Researcher: Which surface of the phage head closure protein does this minibinder cover?

The target sequence is: MAMPEYTDGVLELLRIEEDCSQDFPVEKVRSTGMHIWYRELSVFDTTRAKLSADGIEVTMKISIPQYKQINSKCICVIDGAQHEIYNVAHVTTKDGFKETELTLKTPAYDREVYDDETGTQ

The starting binder is: RDEYLRMAYKYAEQGKIIIRKIKAIKAQGKRSRRDERRLANLKAQLADAFQEWLKYLNLAQAQ

The predicted pose of the binder on its target:
Amino acid sequence: MAMPEYTDGVLELLRIEEDCSQDFPVEKVRSTGMHIWYRELSVFDTTRAKLSADGIEVTMKISIPQYKQINSKCICVIDGAQHEIYNVAHVTTKDGFKETELTLKTPAYDREVYDDETGTQ
Amino acid sequence: RDEYLRMAYKYAEQGKIIIRKIKAIKAQGKRSRRDERRLANLKAQLADAFQEWLKYLNLAQAQ
Repeated sequence: MAMPEYTDGVLELLRIEEDCSQDFPVEKVRSTGMHIWYRELSVFDTTRAKLSADGIEVTMKISIPQYKQINSKCICVIDGAQHEIYNVAHVTTKDGFKETELTLKTPAYDREVYDDETGTQ
Repeated sequence: RDEYLRMAYKYAEQGKIIIRKIKAIKAQGKRSRRDERRLANLKAQLADAFQEWLKYLNLAQAQ
């Protein structure tokens, strides 16, 4: 079987939304309903060191089946932790399978999940 | 479209359960021949769940 195995985990995809109900804008996240299987990729030590020097703390590099709707306004939840997306690359493997590679980084802060309890359904 | 996404979600949940079982077997110090057969069966189930997830994800995106 030449297809990559996306068996390292499943992420939940959230979207960053600005909540303007406060005196100043606050970023919150809302689930997209998407749960995406991923495989983990290696990050070279030199690449990790270069990004760290620029203030970017890489948490993981992963690959998912290609999903072109994903962008830097999305948050990946893996094992209950939010990861910001530093880079999105849509690629094709040597065997012709289309993937999206994501380089994830430590968020500046965990964003509050949008709470829709107050009766808009 | 919402139906296709709901089906994809179901297979992703199945995948999480299967991944947990595989990790538990791999965490053992020693694996019997029965454990090896279980591991192979779980990997096959995982591949099937992934294919179903991908099928419904692609259907949802075609909308």

Modeller: It covers a patch of strands and loops, including target Met34 through Trp37, Pro65, Tyr67 and several residues near the N-terminus. The binder's first helix lies against target Gly9, Val10 and His35, while its second lays mostly hydrophobic side chains across the patch. Every structure and outcome here is a computed prediction rather than a measurement.

Researcher: What does Q61L do to the binder's predicted affinity?

Modeller: Nothing meaningful. Binder Gln61, on the second helix, rests against target Tyr67, whereas leucine only grazes that ring. The contact seems to count for little, and the start remains the running best.

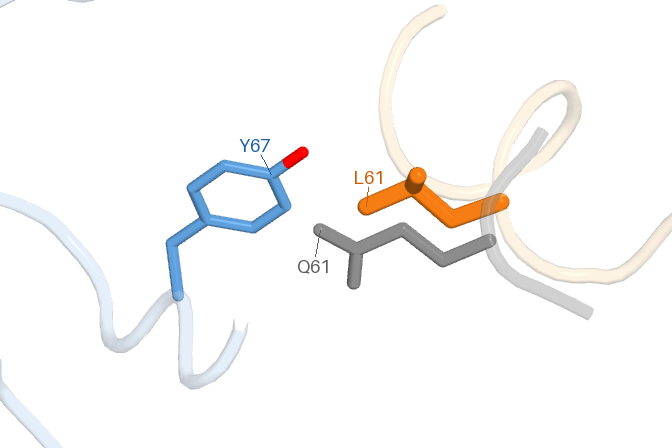
Q61L beside target Tyr67, with the old side chain gray, the new one orange and the target residue blue. In every panel, a dashed line is a polar contact in that particular model; the discussion ignores those that don't recur across predictions.

Researcher: If I drop A49M from the panel, do I miss a better binder?

Modeller: No, it is predicted to bind about the same. Alanine and methionine both meet target Trp37 from the second helix, and the longer chain finds no new partner. The binder keeps Ala49.

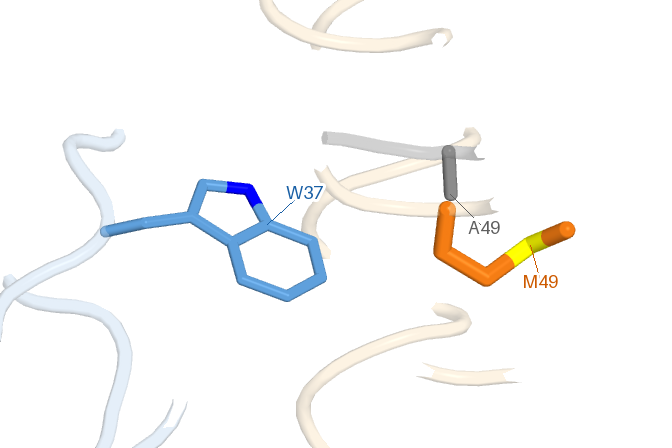
A49M with target Trp37.

Researcher: Would A12W compromise the binder's hold?

Modeller: Yes, the predicted hold weakens, so the edit is left out. Binder Ala12, on the first helix, just brushes target Val10, His35 and Trp37. Tryptophan may be too bulky there, but this mutant cannot be placed reliably, so its contacts are unknown.

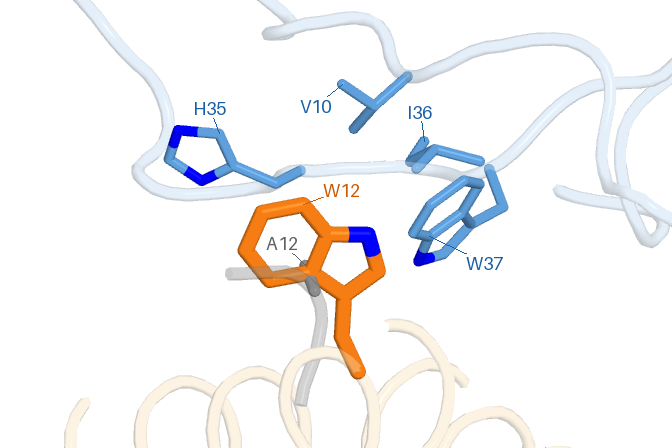
A12W with target Val10, His35, Ile36 and Trp37.

Researcher: What happens to binding if we go with L57F?

Modeller: Predicted binding improves greatly, and this mutant becomes the running best. Binder Leu57, on the second helix, touches target Met34 alone. Phenylalanine also reaches Ile36 and Tyr67, and binder Leu54 gains contact with target Pro65. The broad ring probably fills this hydrophobic patch more completely.

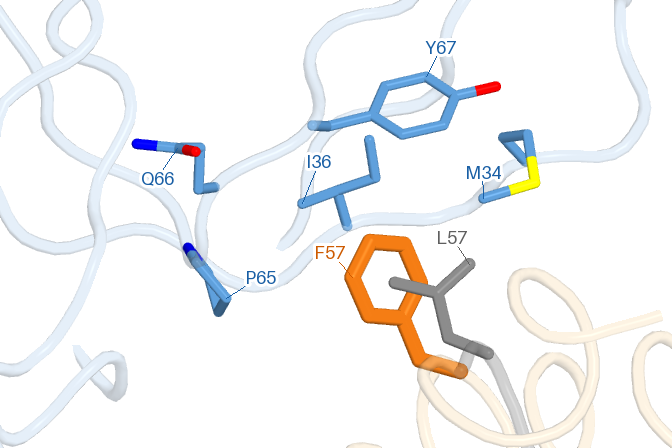
L57F with target Met34, Ile36, Pro65, Gln66 and Tyr67.

Researcher: What does A49T do to affinity?

Modeller: Computed affinity holds steady, so alanine stays. Threonine leans on target Trp37 as alanine does, while binder Phe50 trades target Pro65 for Thr7. Taken with the methionine mutant, this suggests a tolerant position.

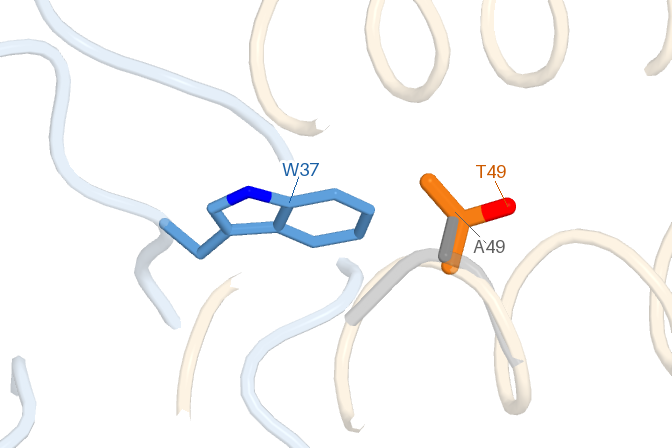
A49T with target Trp37.

Researcher: Would leaving out L59K mean missing a better binder?

Modeller: No, modelled binding is about the same. Neither leucine nor lysine makes lasting contact with the target from this spot on the second helix, which probably explains the indifference to charge. The running best is unchanged.

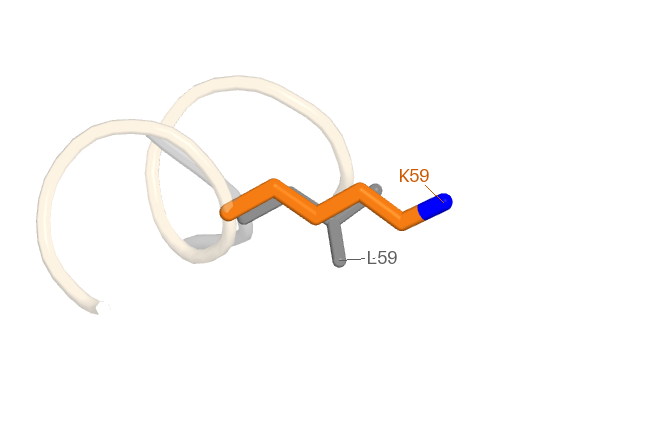
L59K, with no target residue near enough to be drawn.

Researcher: Is A8V likely to compromise the hold?

Modeller: No, the hold is expected to tighten, and A8V joins the running best. Binder Ala8, on the first helix, has no stable partner, but valine reaches target His35, plausibly burying more of its ring. Binder Ile19 also gains target Thr7, and binder Phe57 takes over from Leu54 against target Pro65.

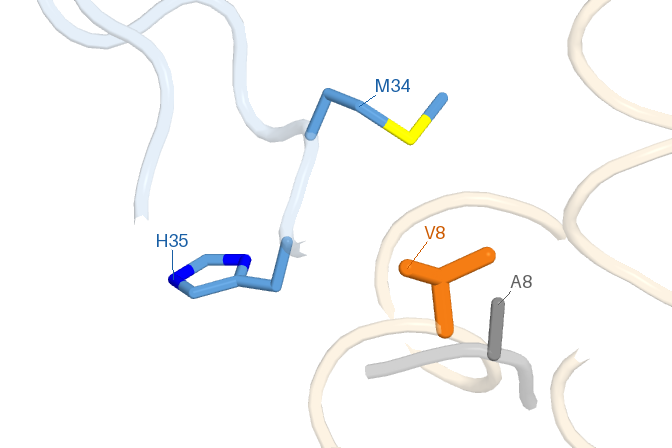
A8V with target Met34 and His35.

Researcher: What happens if we go with F50H?

Modeller: Predicted binding gets weaker, so the binder keeps Phe50. From the second helix, that ring contacts target Met3, Tyr6 and Trp37. Histidine loses Met3, and binder Trp53 stops packing against target His35, although binder Ala12 picks it up. A smaller, more polar ring seems less suited to these nonpolar neighbours.

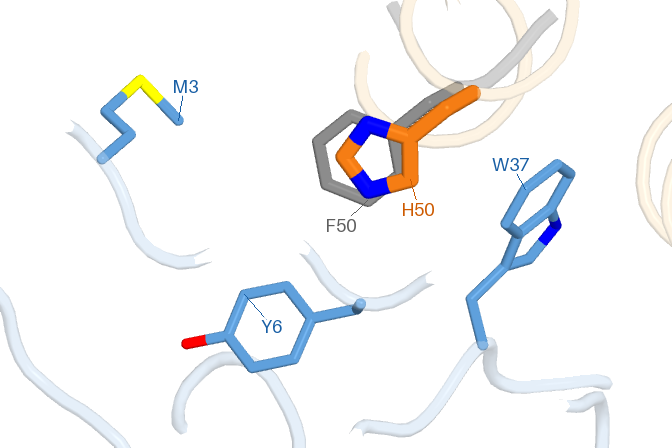
F50H with target Met3, Tyr6 and Trp37.

Researcher: What does I19F do to affinity?

Modeller: It lowers the predicted affinity, and isoleucine stays. Binder Ile19, on the first helix, lies against target Thr7 and Gly9. Phenylalanine keeps both and adds Val10 and Trp37, so the contacts alone do not explain the decline.

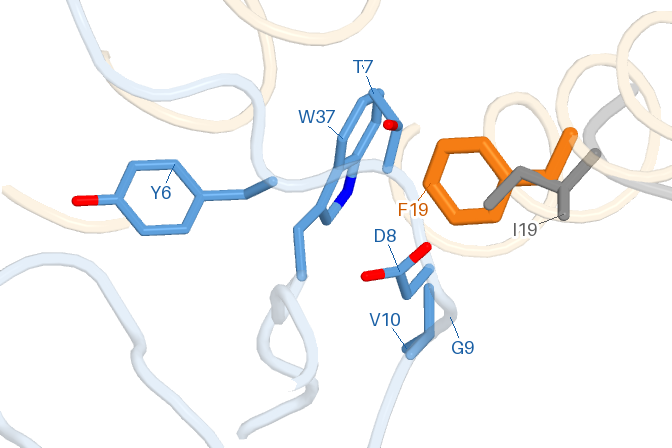
I19F with target Thr7, Gly9, Val10 and Trp37.

Researcher: Suppose I drop A12S. Do I miss a better binder?

Modeller: Yes, it is predicted to bind better and enters the running best. Where alanine only skims the target, serine sits against His35 and hydrogen-bonds to Trp37. That small hydroxyl probably supplies the gain, even though binder Ile19 loses target Thr7.

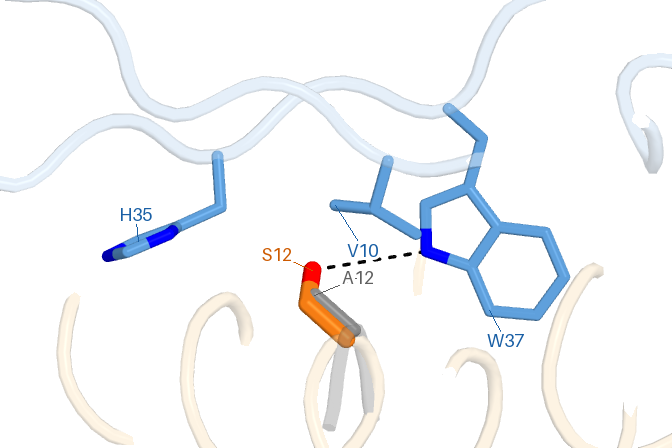
A12S with target Val10, His35 and Trp37.

Researcher: Would F57S compromise the hold?

Modeller: Yes, the modelled hold loosens, so phenylalanine stays. Binder Phe57 spans target Met34, Ile36, Pro65 and Tyr67, while serine scarcely reaches Met34. Elsewhere, binder Ile19 and Phe50 regain target Thr7 and Pro65 respectively, and binder Lys23 hydrogen-bonds to the backbone of target Asp8. These apparently cannot make up for the missing ring.

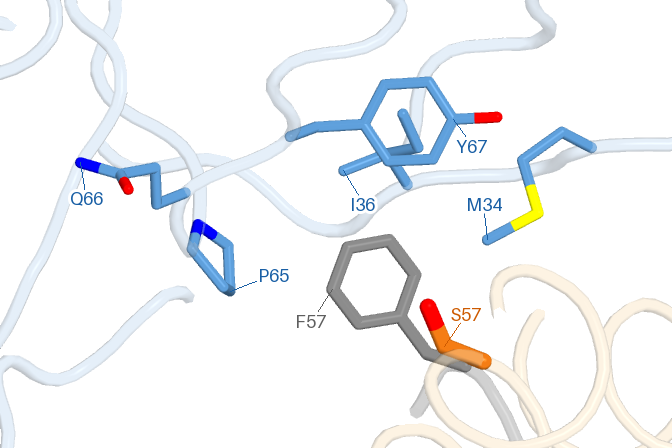
F57S with target Met34, Ile36, Pro65, Gln66 and Tyr67.

Researcher: What happens to binding with G15W?

Modeller: It is predicted to get much weaker, and the edit is set aside. Binder Gly15, on the first helix, hardly meets target Trp37. Tryptophan presses against target Asp8, Gly9, Val10 and Trp37 and hydrogen-bonds to the Thr7 backbone. However, binder Lys16 loses target Val10, and binder Ile19 loses target Gly9. The large ring may wedge its neighbours away from the surface.

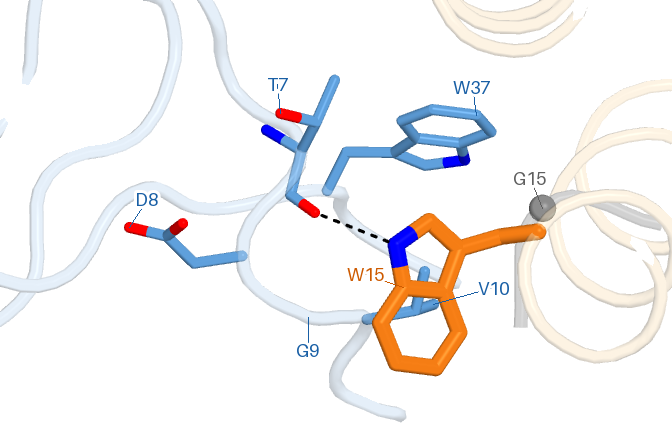
G15W with target Thr7, Asp8, Gly9, Val10 and Trp37.

Researcher: What does A60E do to affinity?

Modeller: It raises the computed affinity, making this mutant the running best. Binder Ala60, near the end of the second helix, only grazes target Met34, whereas glutamate settles against it. No salt bridge appears, so the benefit may come from the longer chain's methylene groups meeting the methionine.

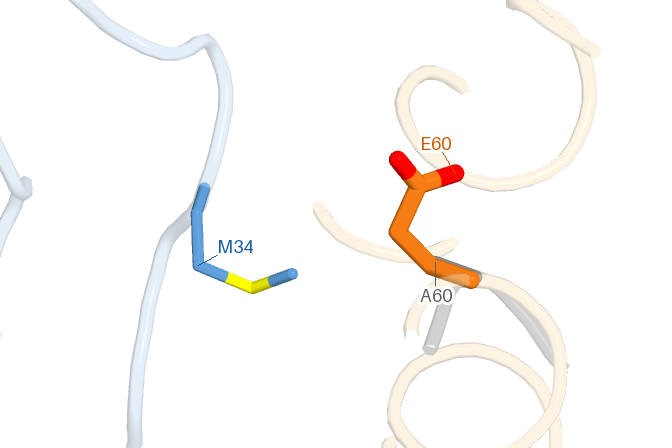
A60E with target Met34.

Researcher: If D2S comes off the panel, do I lose a better binder?

Modeller: No, expected binding is about the same, and the binder keeps Asp2. At the start of the first helix, it has only a glancing contact with target Gln121, and serine has no lasting one. There seems to be little to lose here.

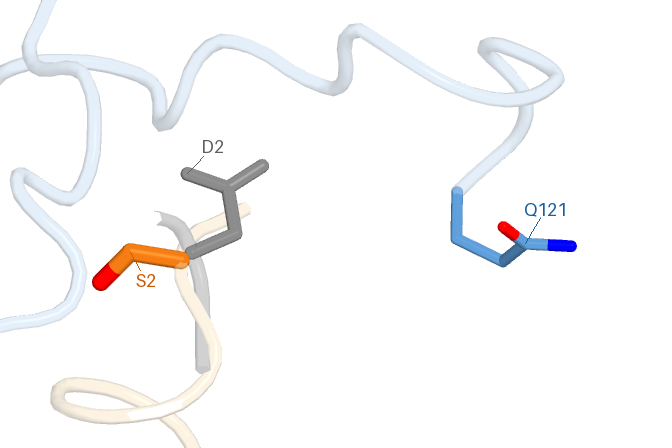
D2S with target Gln121.

Researcher: Is F57K likely to compromise the hold?

Modeller: Yes, the predicted hold is weaker, so phenylalanine stays again. Lysine retains target Met34 and Pro65 and hydrogen-bonds to the Gln66 backbone, while binder Val8 gains target Met34. But lysine loses target Ile36 and Tyr67. A slender, charged chain probably covers this patch less well than an aromatic ring.

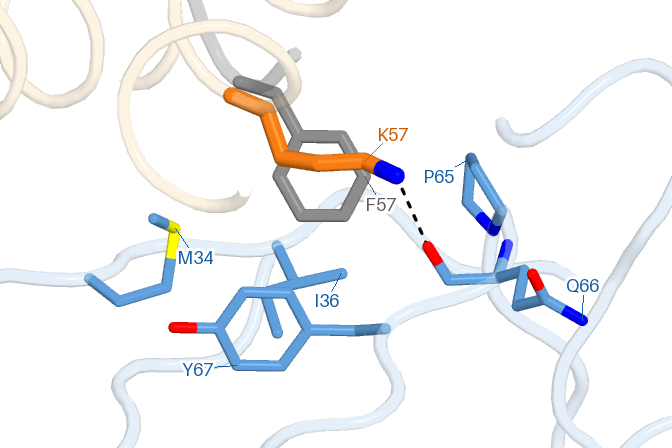
F57K with target Met34, Ile36, Pro65, Gln66 and Tyr67.

Researcher: What happens if we go with S12T?

Modeller: Modelled binding gets far weaker, so serine stays. Threonine still touches target His35 but loses the hydrogen bond to Trp37. Binder Val8 also parts from target His35, and binder Leu5 from target Gly33 and Met34. The extra methyl may misdirect the hydroxyl and nudge the first helix away.

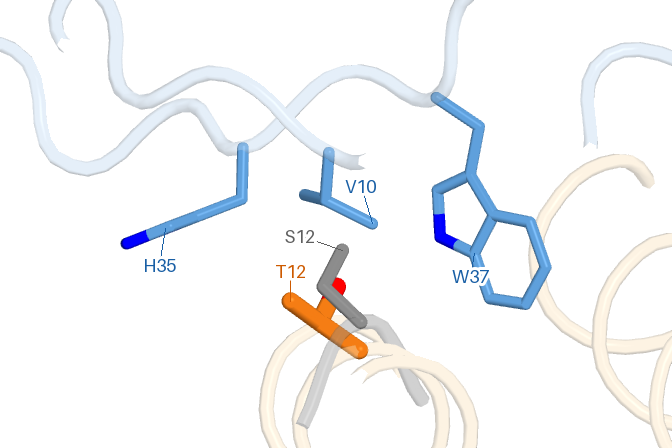
S12T with target Val10, His35 and Trp37.

Researcher: Which design is best overall?

Modeller: L57F+A8V+A12S+A60E, which is predicted to bind far better than the start, with a confidently modelled interface.

Its sequence is: RDEYLRMVYKYSEQGKIIIRKIKAIKAQGKRSRRDERRLANLKAQLADAFQEWLKYFNLEQAQ

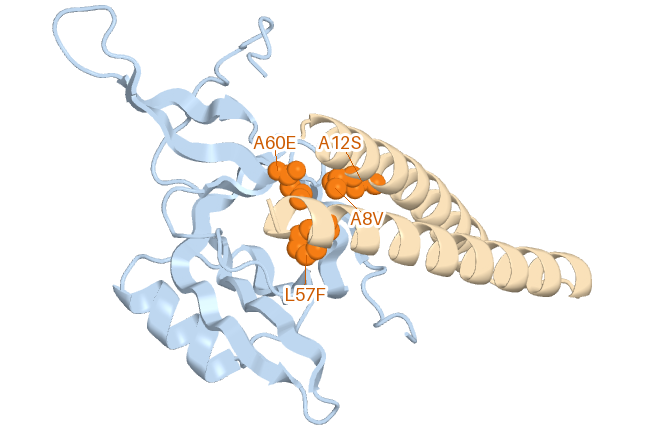
The whole final complex, with the target pale blue, the binder pale orange and the side chains of L57F+A8V+A12S+A60E as orange spheres.

Researcher: So what does this target want from a binder?

Modeller: The predictions favor an aromatic face on the binder's second helix. Binder Phe50 covers target Met3, Tyr6 and Trp37, and binder Phe57 covers target Met34, Ile36, Pro65 and Tyr67. Between them, binder Trp53, which no mutant tests, lies along the target strand and hydrogen-bonds to the His35 backbone. Binder Leu46 and Ala49 help enclose target Trp37, and glutamate at binder position 60 has the reach for target Met34.

On the binder's first helix, they favor modest sizes: valine at 8 against target His35, serine at 12 bonding to target Trp37, glycine at 15 and isoleucine at 19. They disfavor tryptophan at binder positions 12 and 15, threonine at 12, phenylalanine at 19, histidine at 50, and serine or lysine at 57. The edits at 2, 49, 59 and 61 leave predicted binding about the same.